# Side-chain swaps in a nanobody against a clostridial FeoA-like domain

An exposed isoleucine on a β-strand marked the site studied here, where greasy side chains lay alongside serines and glutamines. The target was the ferrous iron transporter FeoA-like domain-containing protein from Clostridia, possibly just one domain of it, and the binder was a 120-residue nanobody. Every structure and binding effect described here, however plausible, was computed rather than measured.

Target sequence: MSHVFSLAKLKIGQIGEIVELKENGKTTIMSEKLGIAKGMSVIVLQQAVDWLVQIGSSQITLSKEMLNNIQVKEANI

Starting nanobody: DVQLVESGGGLVQAGGSLGLSCAASGTISSNNVMGWYRQAPGKQREMVATSNSDGNTGYADSAKGRFTISRDNAKNTVYLQMNSLKPEDTAVYYCNYLAPTRNGPFQTYWGQGTQVTVSS

Structure prediction before any mutation:
């Protein structure tokens, strides 16, 4: 069973699978407007003040708050 | 299906430079992510550098300042220029290709690997 953790703990270039989106207004907007859902893969591209990630085919800039609202498990390679 | 062909590995003296290339062929997806990973004997495979189709790049701490990833989207080819090589960079270097899926995990493809050996 893979360990579940906040997206904020994923390293650059590491692949995660989204297992949970913590419910709040911001994550609801993201899931509805950007098509982000459980089961999608995420890879961290850059860790600046806000992070650049790719989720599916979408490149998204996420605040630290939003990173902590997305729970992932490490994808096997 | 995606096929990956790496080239450019070899033996080089410490402090030297080496360039790797990886050409992807087959069913090429838009918004793919390509990159280089490496595995030294007795160690787990680790990320070295990644590049998405828009040219955004990411680097492991061990690669920053020494390695540069670039890509030619017209040729579906990614390159890794490795400068200031150290014996610790000795590993098999693997090309990686991540294809987005509709609402699921990336489809992941790996090359066969190319050996890089850095002698002291």
């Amino acid at each position: 069973m893979s360990h579940v953790f906040s997206l904020a703990k994923l390293k650059i270039g590491q692949i995660g699978e989204i297992v949970e989106l913590k419910e709040n207004g911001k994550t609801t907007i993201m899931s509805e407007k950007l098509g982000i859902a459980k089961g999608m893969s995420v890879i961290v591209l850059q860790q600046a003040v806000d992070w650049l990630v790719q989720i599916g085919s979408s490149q998204i800039t996420l605040s630290k708050e939003m990173l902590n609202n997305i729970q992932v498990k490490e994808a096997n390679i | 299906d995606v096929q990956l062909v790496e080239s450019g590995g070899g033996l080089v003296q410490a402090g030297g430079s080496l360039g790797l290339s990886c050409a992807a062929s087959g069913t090429i997806s838009s918004n793919n992510v390509m990159g280089w990973y490496r595995q030294a004997p007795g160690k787990q495979r680790e990320m070295v550098a990644t590049s998405n189709s828009d040219g955004n790049t990411g680097y492991a701490d061990s690669a920053k300042g020494r390695f540069t990833i670039s890509r030619d989207n017209a040729k579906n080819t990614v390159y890794l220029q490795m400068n200031s090589l150290k014996p610790e960079d000795t590993a098999v270097y693997y090309c990686n290709y991540l294809a987005p899926t509709r609402n699921g995990p990336f489809q992941t493809y790996w090359g066969q690997g190319t050996q890089v050996t850095v002698s002291s």

Residues were numbered sequentially along each chain, not by an antibody scheme. Each variant carried one swap in the binder and was compared with the parent sequence, meaning the best design up to that point.

## p.Phe106Gly

The binder's Phe106, in CDR3, lay against target Ile15, Ser41, Ile43 and Gly56, and its backbone hydrogen-bonded to Ser41. When binding was assessed, the p.Phe106Gly variant was predicted to bind far less strongly than the parent sequence.

No reliable pose emerged. Glycine has no side chain, so the swap probably left a hydrophobic patch uncovered.

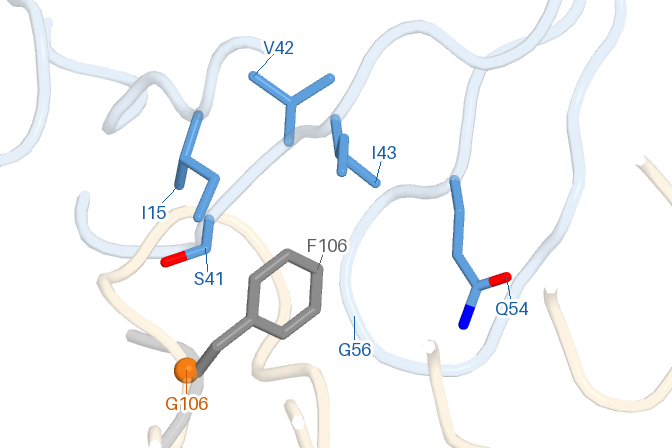
p.Phe106Gly laid onto the parent's pose, with the old side chain in gray, the new residue in orange and target residues, including Ile15, Ser41 and Ile43, in blue. Throughout, dashed lines are the polar contacts of just the one model drawn; the discussion ignores those that don't recur across predictions.

## p.Asn56Ser

In CDR2, the binder's Asn56 rested on target Leu52. Put simply, p.Asn56Ser made the binder stick less tightly in the prediction.

The variant could not be placed with confidence. Serine is shorter than asparagine and may have fallen short of the leucine.

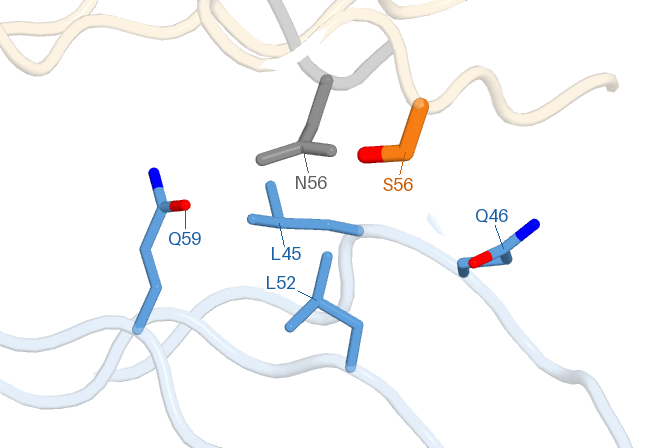
p.Asn56Ser with target Leu45, Gln46, Leu52 and Gln59.

## p.Gly104Phe

Gly104 of the binder's CDR3 only grazed target Gly39, Met40 and Ser41. With p.Gly104Phe installed, the nanobody was expected to prove an inferior binder.

The ring reached target Glu17 and Ala75, and the backbone hydrogen-bonded to Gly39 and Ser41. Despite some gains elsewhere, binder Asn31, Val33 and Pro100 lost packing contacts. The loop may have needed glycine's small size or flexibility to seat well.

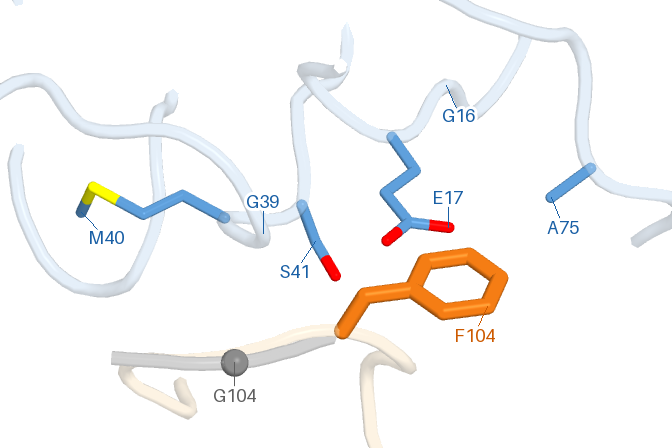
p.Gly104Phe with target Glu17, Gly39, Ser41 and Ala75.

## p.Asn52Phe

The binder's Asn52, in CDR2, leaned on target Leu45. Modelled binding of the p.Asn52Phe variant was weaker than that of the parent sequence.

Phenylalanine touched target Ile43 as well as Leu45, but binder Asn31, Val33 and Asn56 lost their packing against target Ser57, Ile43 and Leu52, respectively. The ring suited the greasy surface chemically, yet its bulk probably displaced its neighbors.

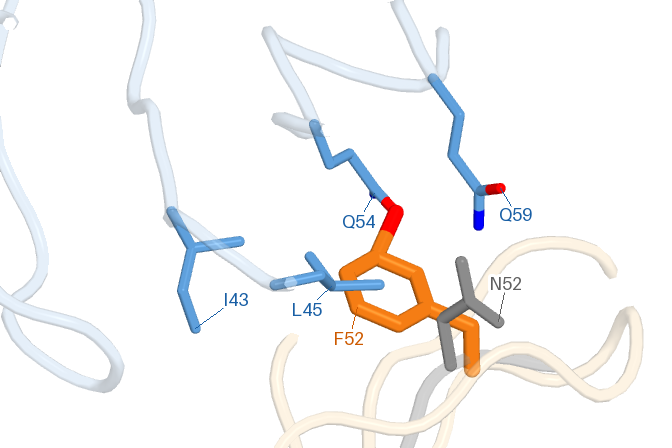
p.Asn52Phe with target Ile43, Leu45, Gln54 and Gln59.

## p.Phe106Asn

This swap put a small amide in place of the binder's ring that covered target Ile15, Ser41, Ile43 and Gly56. In short, p.Phe106Asn was predicted to loosen the binder's hold.

The modelling gave no trustworthy pose. Like glycine, asparagine presumably offered too little nonpolar surface for the target's isoleucines.

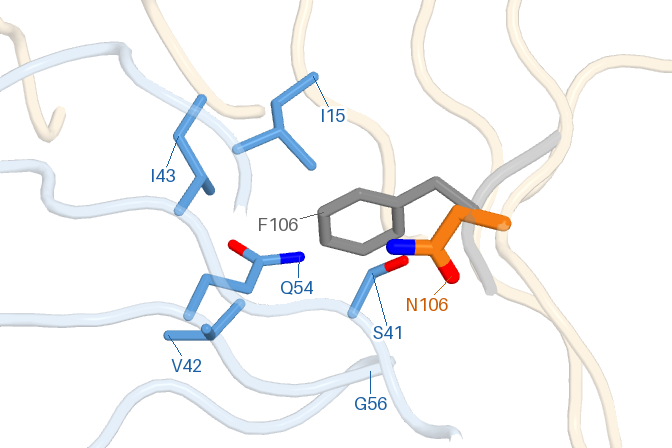
p.Phe106Asn laid onto the parent's pose, with target Ile15, Ser41, Ile43 and Gly56.

## p.Gly58Tyr

Gly58 in the binder's CDR2 made only glancing contact with target Ile12 and Leu45. Once p.Gly58Tyr was installed, the nanobody was computed to be a far inferior binder.

Its position on the target became uncertain. There may have been little room for a side chain here, or the backbone may have relied on glycine.

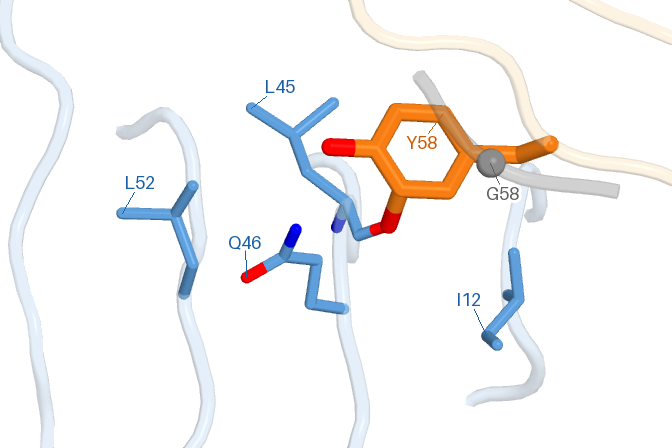
p.Gly58Tyr with target Ile12, Leu45, Gln46 and Leu52.

## p.Pro100Arg

The binder's Pro100, in CDR3, sat against the target loop at Gly56 and Ser57. Assessed against the parent sequence, the p.Pro100Arg variant was predicted to bind much more weakly.

No dependable pose was found. Proline is compact and restrains the backbone, so a long, charged arginine could have spoiled both the fit and the shape of CDR3.

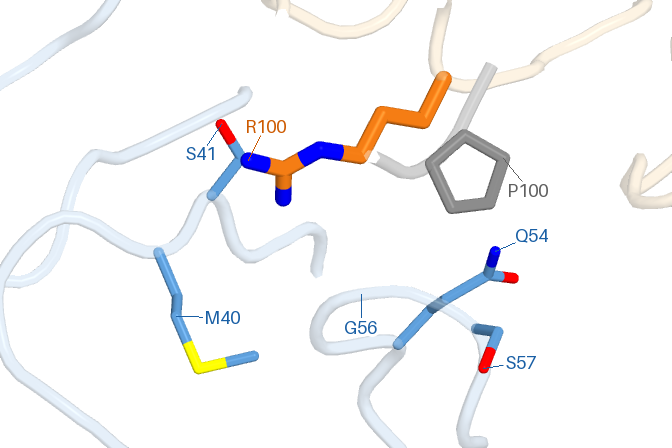
p.Pro100Arg with target Ser41, Gln54, Gly56 and Ser57.

## p.Tyr59Phe

Tyr59, at the end of the binder's CDR2, scarcely reached target Ile12. Simply put, p.Tyr59Phe made the modelled binder cling less tightly.

Phenylalanine was just as remote from the target. Elsewhere, binder Asn31 traded packing on target Ser57 for a hydrogen bond, Val33 moved from target Ile43 to Leu45, and Phe106 gained target Val42. These shifts did not clearly explain the decline.

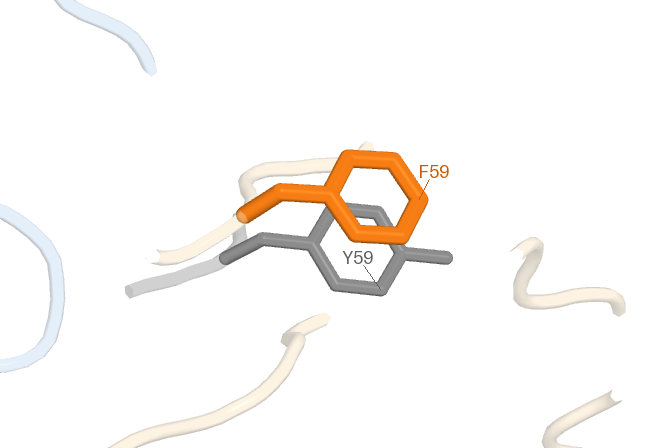
p.Tyr59Phe, with no target residue close enough to be drawn.

## p.Thr50Leu

Thr50 of the binder's CDR2 brushed target Gly13, Ile43 and Leu45. With p.Thr50Leu in place, the nanobody was predicted to be a superior binder, and this variant became the parent sequence.

Leu50 settled against target Ile43 and Leu45. Binder Phe106 gained target Val42, while binder Val33 gave up its packing on Ile43. A longer, wholly nonpolar side chain probably filled space that threonine had left open beside these greasy residues.

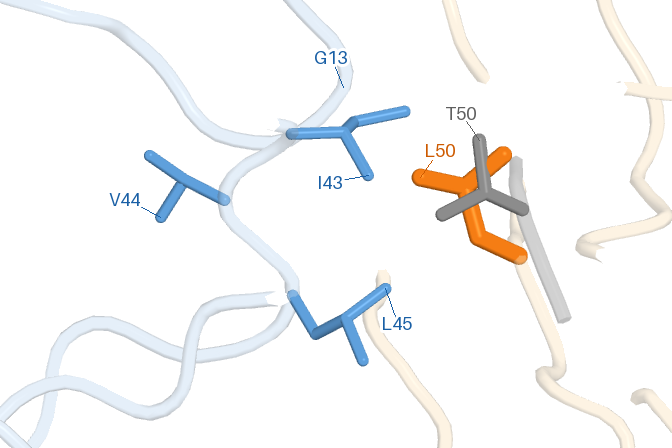
p.Thr50Leu with target Gly13, Ile43, Val44 and Leu45.

## p.Val33Ile

In the Leu50 parent sequence, the binder's Val33, in CDR1, only skimmed target Ile43, Leu45 and Gln54. When its binding was computed, the p.Val33Ile variant bound more strongly, and it was carried forward with Leu50 retained.

Ile33 pressed on target Leu45 and Gln54. Binder Asn31 exchanged its earlier contacts for hydrogen bonds to target Gln59 and the Ser57 backbone, and binder Pro100 moved from target Gly56 to Gln54. The extra carbon likely closed a small gap while preserving valine's branched shape.

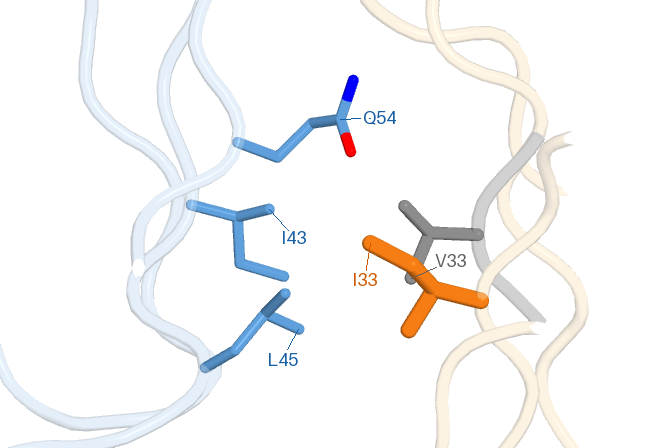
p.Val33Ile with target Ile43, Leu45 and Gln54.

## p.Gly58Asp

The binder's Gly58 still lay just within reach of target Ile12 and Leu45. In plain terms, p.Gly58Asp was predicted to make the binder stick far less tightly.

Aspartate came to rest on target Ile12, a poor partner for a charged group. Since uncharged tyrosine had also fared badly, a need for glycine's size or backbone freedom seemed the more general explanation.

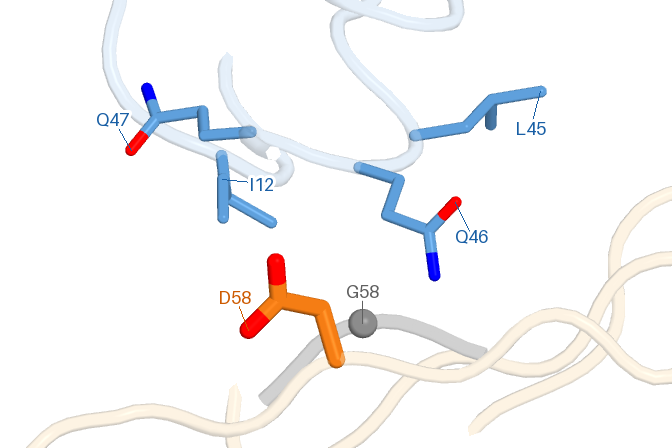
p.Gly58Asp with target Ile12, Leu45, Gln46 and Gln47.

## p.Leu98Ala

Leu98, in the binder's CDR3, nestled against target Ile15. Carrying p.Leu98Ala, the nanobody was expected to be a much poorer binder.

Alanine hardly reached Ile15. Other contacts rearranged, with binder Asn31 switching its hydrogen bond from target Gln59 to Gln54 and binder Thr101 losing its backbone bond to target Ser57. Trimming the leucine probably opened a cavity and removed support for the loop.

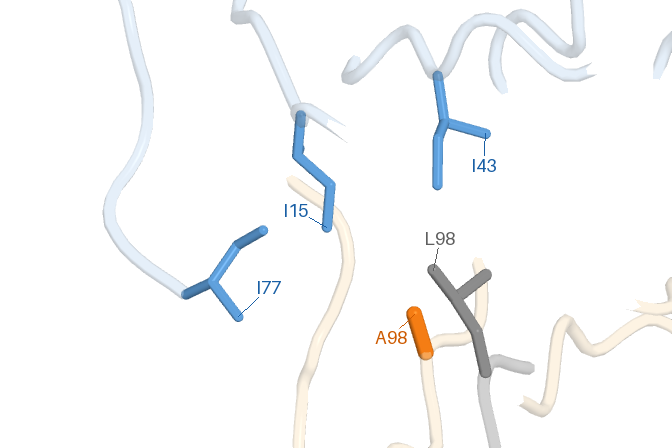
p.Leu98Ala with target Ile15, Ile43 and Ile77.

## p.Phe106Gly with Leu50 and Ile33 present

In this parent sequence, the binder's Phe106 spanned target Ile15, Ser41, Val42, Ile43, Gln54 and Gly56. On assessment, the p.Phe106Gly variant was predicted to bind far less strongly.

Again there was no credible pose. The added packing at binder positions 33 and 50 apparently could not make up for the missing ring.

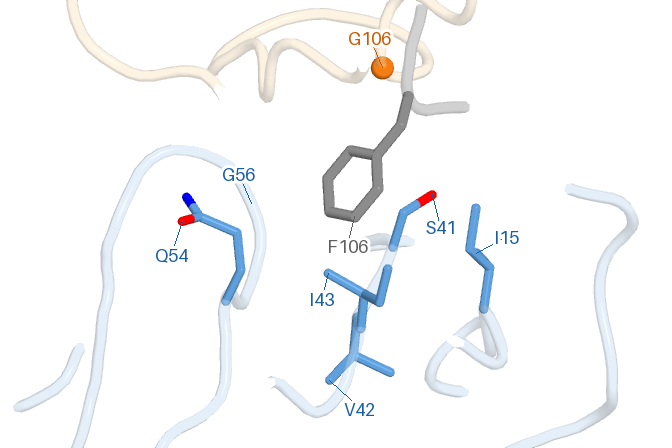
p.Phe106Gly laid onto the parent's pose, with target Ile15, Ser41, Val42, Ile43, Gln54 and Gly56.

## p.Tyr59Trp

The binder's Tyr59 remained at the fringe, in faint contact with target Ile12. Put simply, p.Tyr59Trp left the binder sticking about as tightly as before in the prediction, and the parent sequence kept its tyrosine.

Tryptophan came no closer to real packing. The larger ring probably had little target surface within reach, though this left the earlier phenylalanine result unexplained.

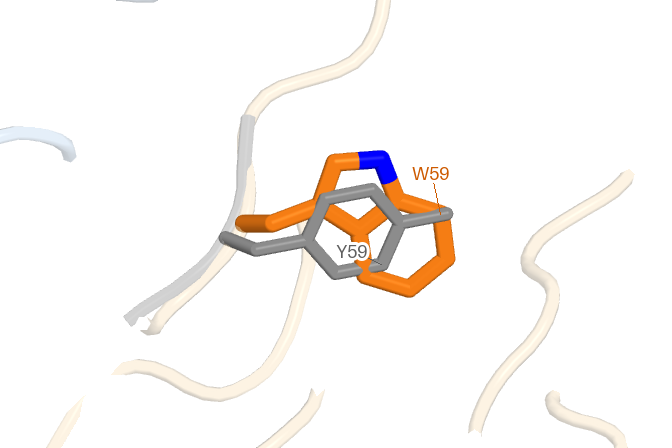
p.Tyr59Trp, with no target residue near enough to be drawn.

## p.Thr57Trp

Thr57 in the binder's CDR2 hydrogen-bonded through its backbone to target Gln46. With p.Thr57Trp installed, the modelled nanobody proved an inferior binder.

That bond survived, but the ring found no packing partner. Binder Asn31 and Asn52 both lost their hydrogen bonds to target Gln59, and Asn31 fell back on its starting contacts. The bulk may have disturbed this polar network indirectly.

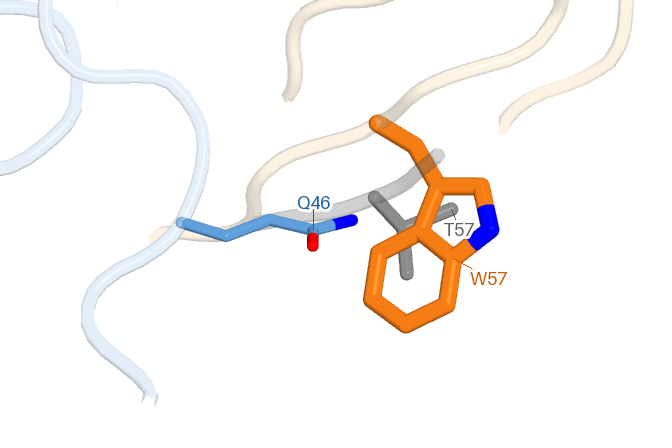
p.Thr57Trp with target Gln46.

## p.Gly104Tyr

The backbone of the binder's Gly104 now hydrogen-bonded to target Ser41. The p.Gly104Tyr variant was computed to bind less strongly than the parent sequence.

Tyrosine lay on target Glu17 and Ala75 and made a backbone bond to Gly39, but the pose shifted. Binder Asn31 lost its bond to target Gln59, Thr101 its bond to target Ser57, and Phe106 its packing on target Gln54. As with phenylalanine, accommodating a ring seemed to cost more than it returned.

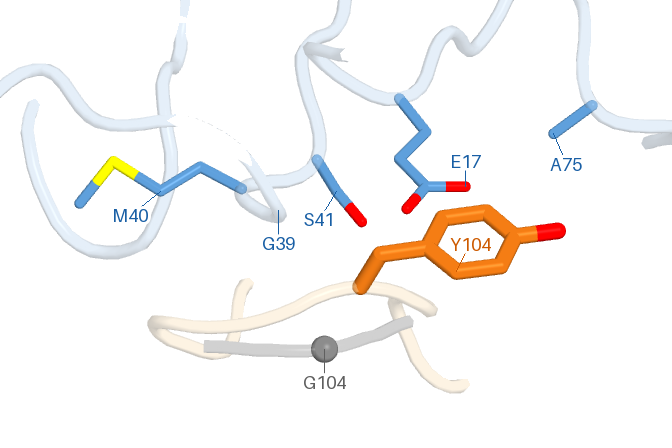
p.Gly104Tyr with target Glu17, Gly39, Ser41 and Ala75.

## p.Asn56His

The binder's Asn56 continued to rest on target Leu52. In short, p.Asn56His left the predicted grip about the same, and the swap was not carried forward.

Histidine also lay against Leu52. Its flat, polar ring probably supplied much the same contact as asparagine's flat amide.

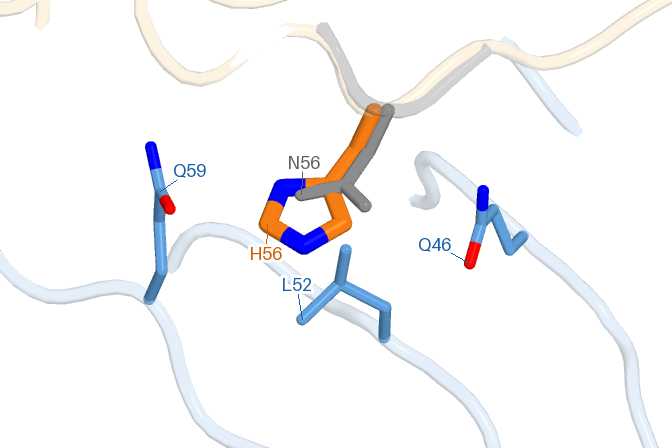
p.Asn56His with target Gln46, Leu52 and Gln59.

## p.Asn56Ser with Leu50 and Ile33 present

Here serine replaced the binder's asparagine that lay on target Leu52. With p.Asn56Ser installed, the nanobody was predicted to be the poorer binder.

Ser56 merely grazed target Gln46 and Leu52, and binder Asn31 lost its hydrogen bonds to target Ser57 and Gln59. Taken with the histidine variant, this suggested that the position needed enough length to reach Leu52.

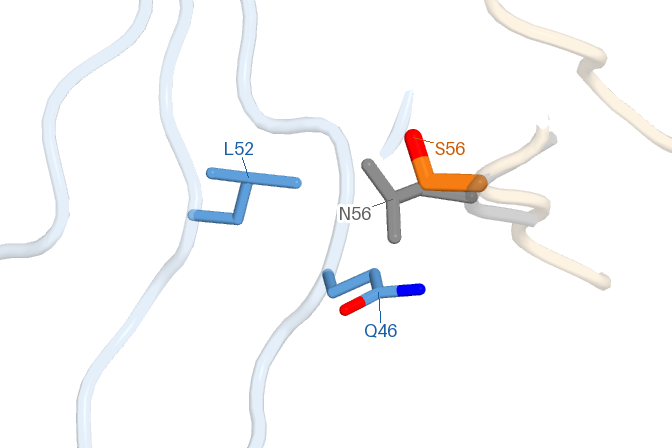
p.Asn56Ser with target Gln46 and Leu52.

## The resulting design: p.Val33Ile/p.Thr50Leu

The best design overall carried p.Val33Ile/p.Thr50Leu. It was predicted to bind far more strongly than the starting nanobody, with a confidently modelled interface.

Final nanobody: DVQLVESGGGLVQAGGSLGLSCAASGTISSNNIMGWYRQAPGKQREMVALSNSDGNTGYADSAKGRFTISRDNAKNTVYLQMNSLKPEDTAVYYCNYLAPTRNGPFQTYWGQGTQVTVSS

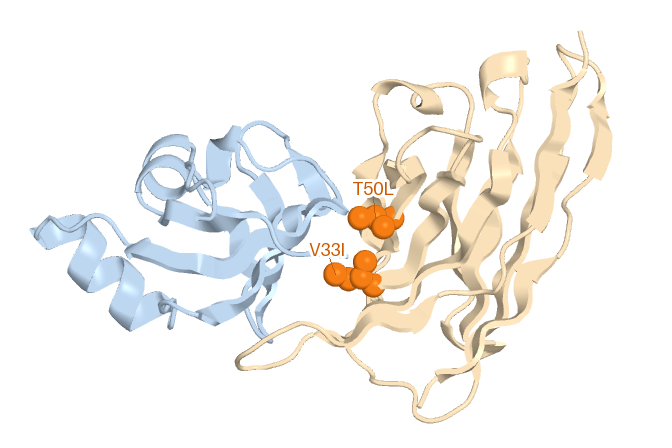
The whole final complex, with the target in pale blue, the binder in pale orange and the Ile33 and Leu50 side chains as orange spheres.

## What this target asked of a binder

The predictions favored close nonpolar cover of the target's Ile15, Ile43 and Leu45. Binder Phe106 supplied a broad ring and Leu98 a long aliphatic side chain, and shrinking either was costly. The gains came from modest hydrophobic enlargements, to Leu50 and Ile33, where the original side chains had fallen just short of the strand bearing Ile43 and Leu45.

Around this patch, the predictions favored a compact Pro100 and enough reach at binder position 56, from asparagine or histidine, to meet target Leu52. Binder Asn31 and Asn52 hydrogen-bonded to target Gln59, while the backbones of binder Thr57, Thr101 and Gly104 engaged target Gln46, Ser57 and Ser41, respectively. Framework residues Tyr37, Met47 and Trp110 also touched the target but were never varied.

The swaps to avoid, by these predictions, were replacements of binder Gly58 or Gly104, bulky rings at positions 52 and 57, and arginine at position 100. Neither swap at position 59 helped. A new contact alone was no guarantee of better predicted binding, and the favored side chains were those that filled small gaps with matching chemistry.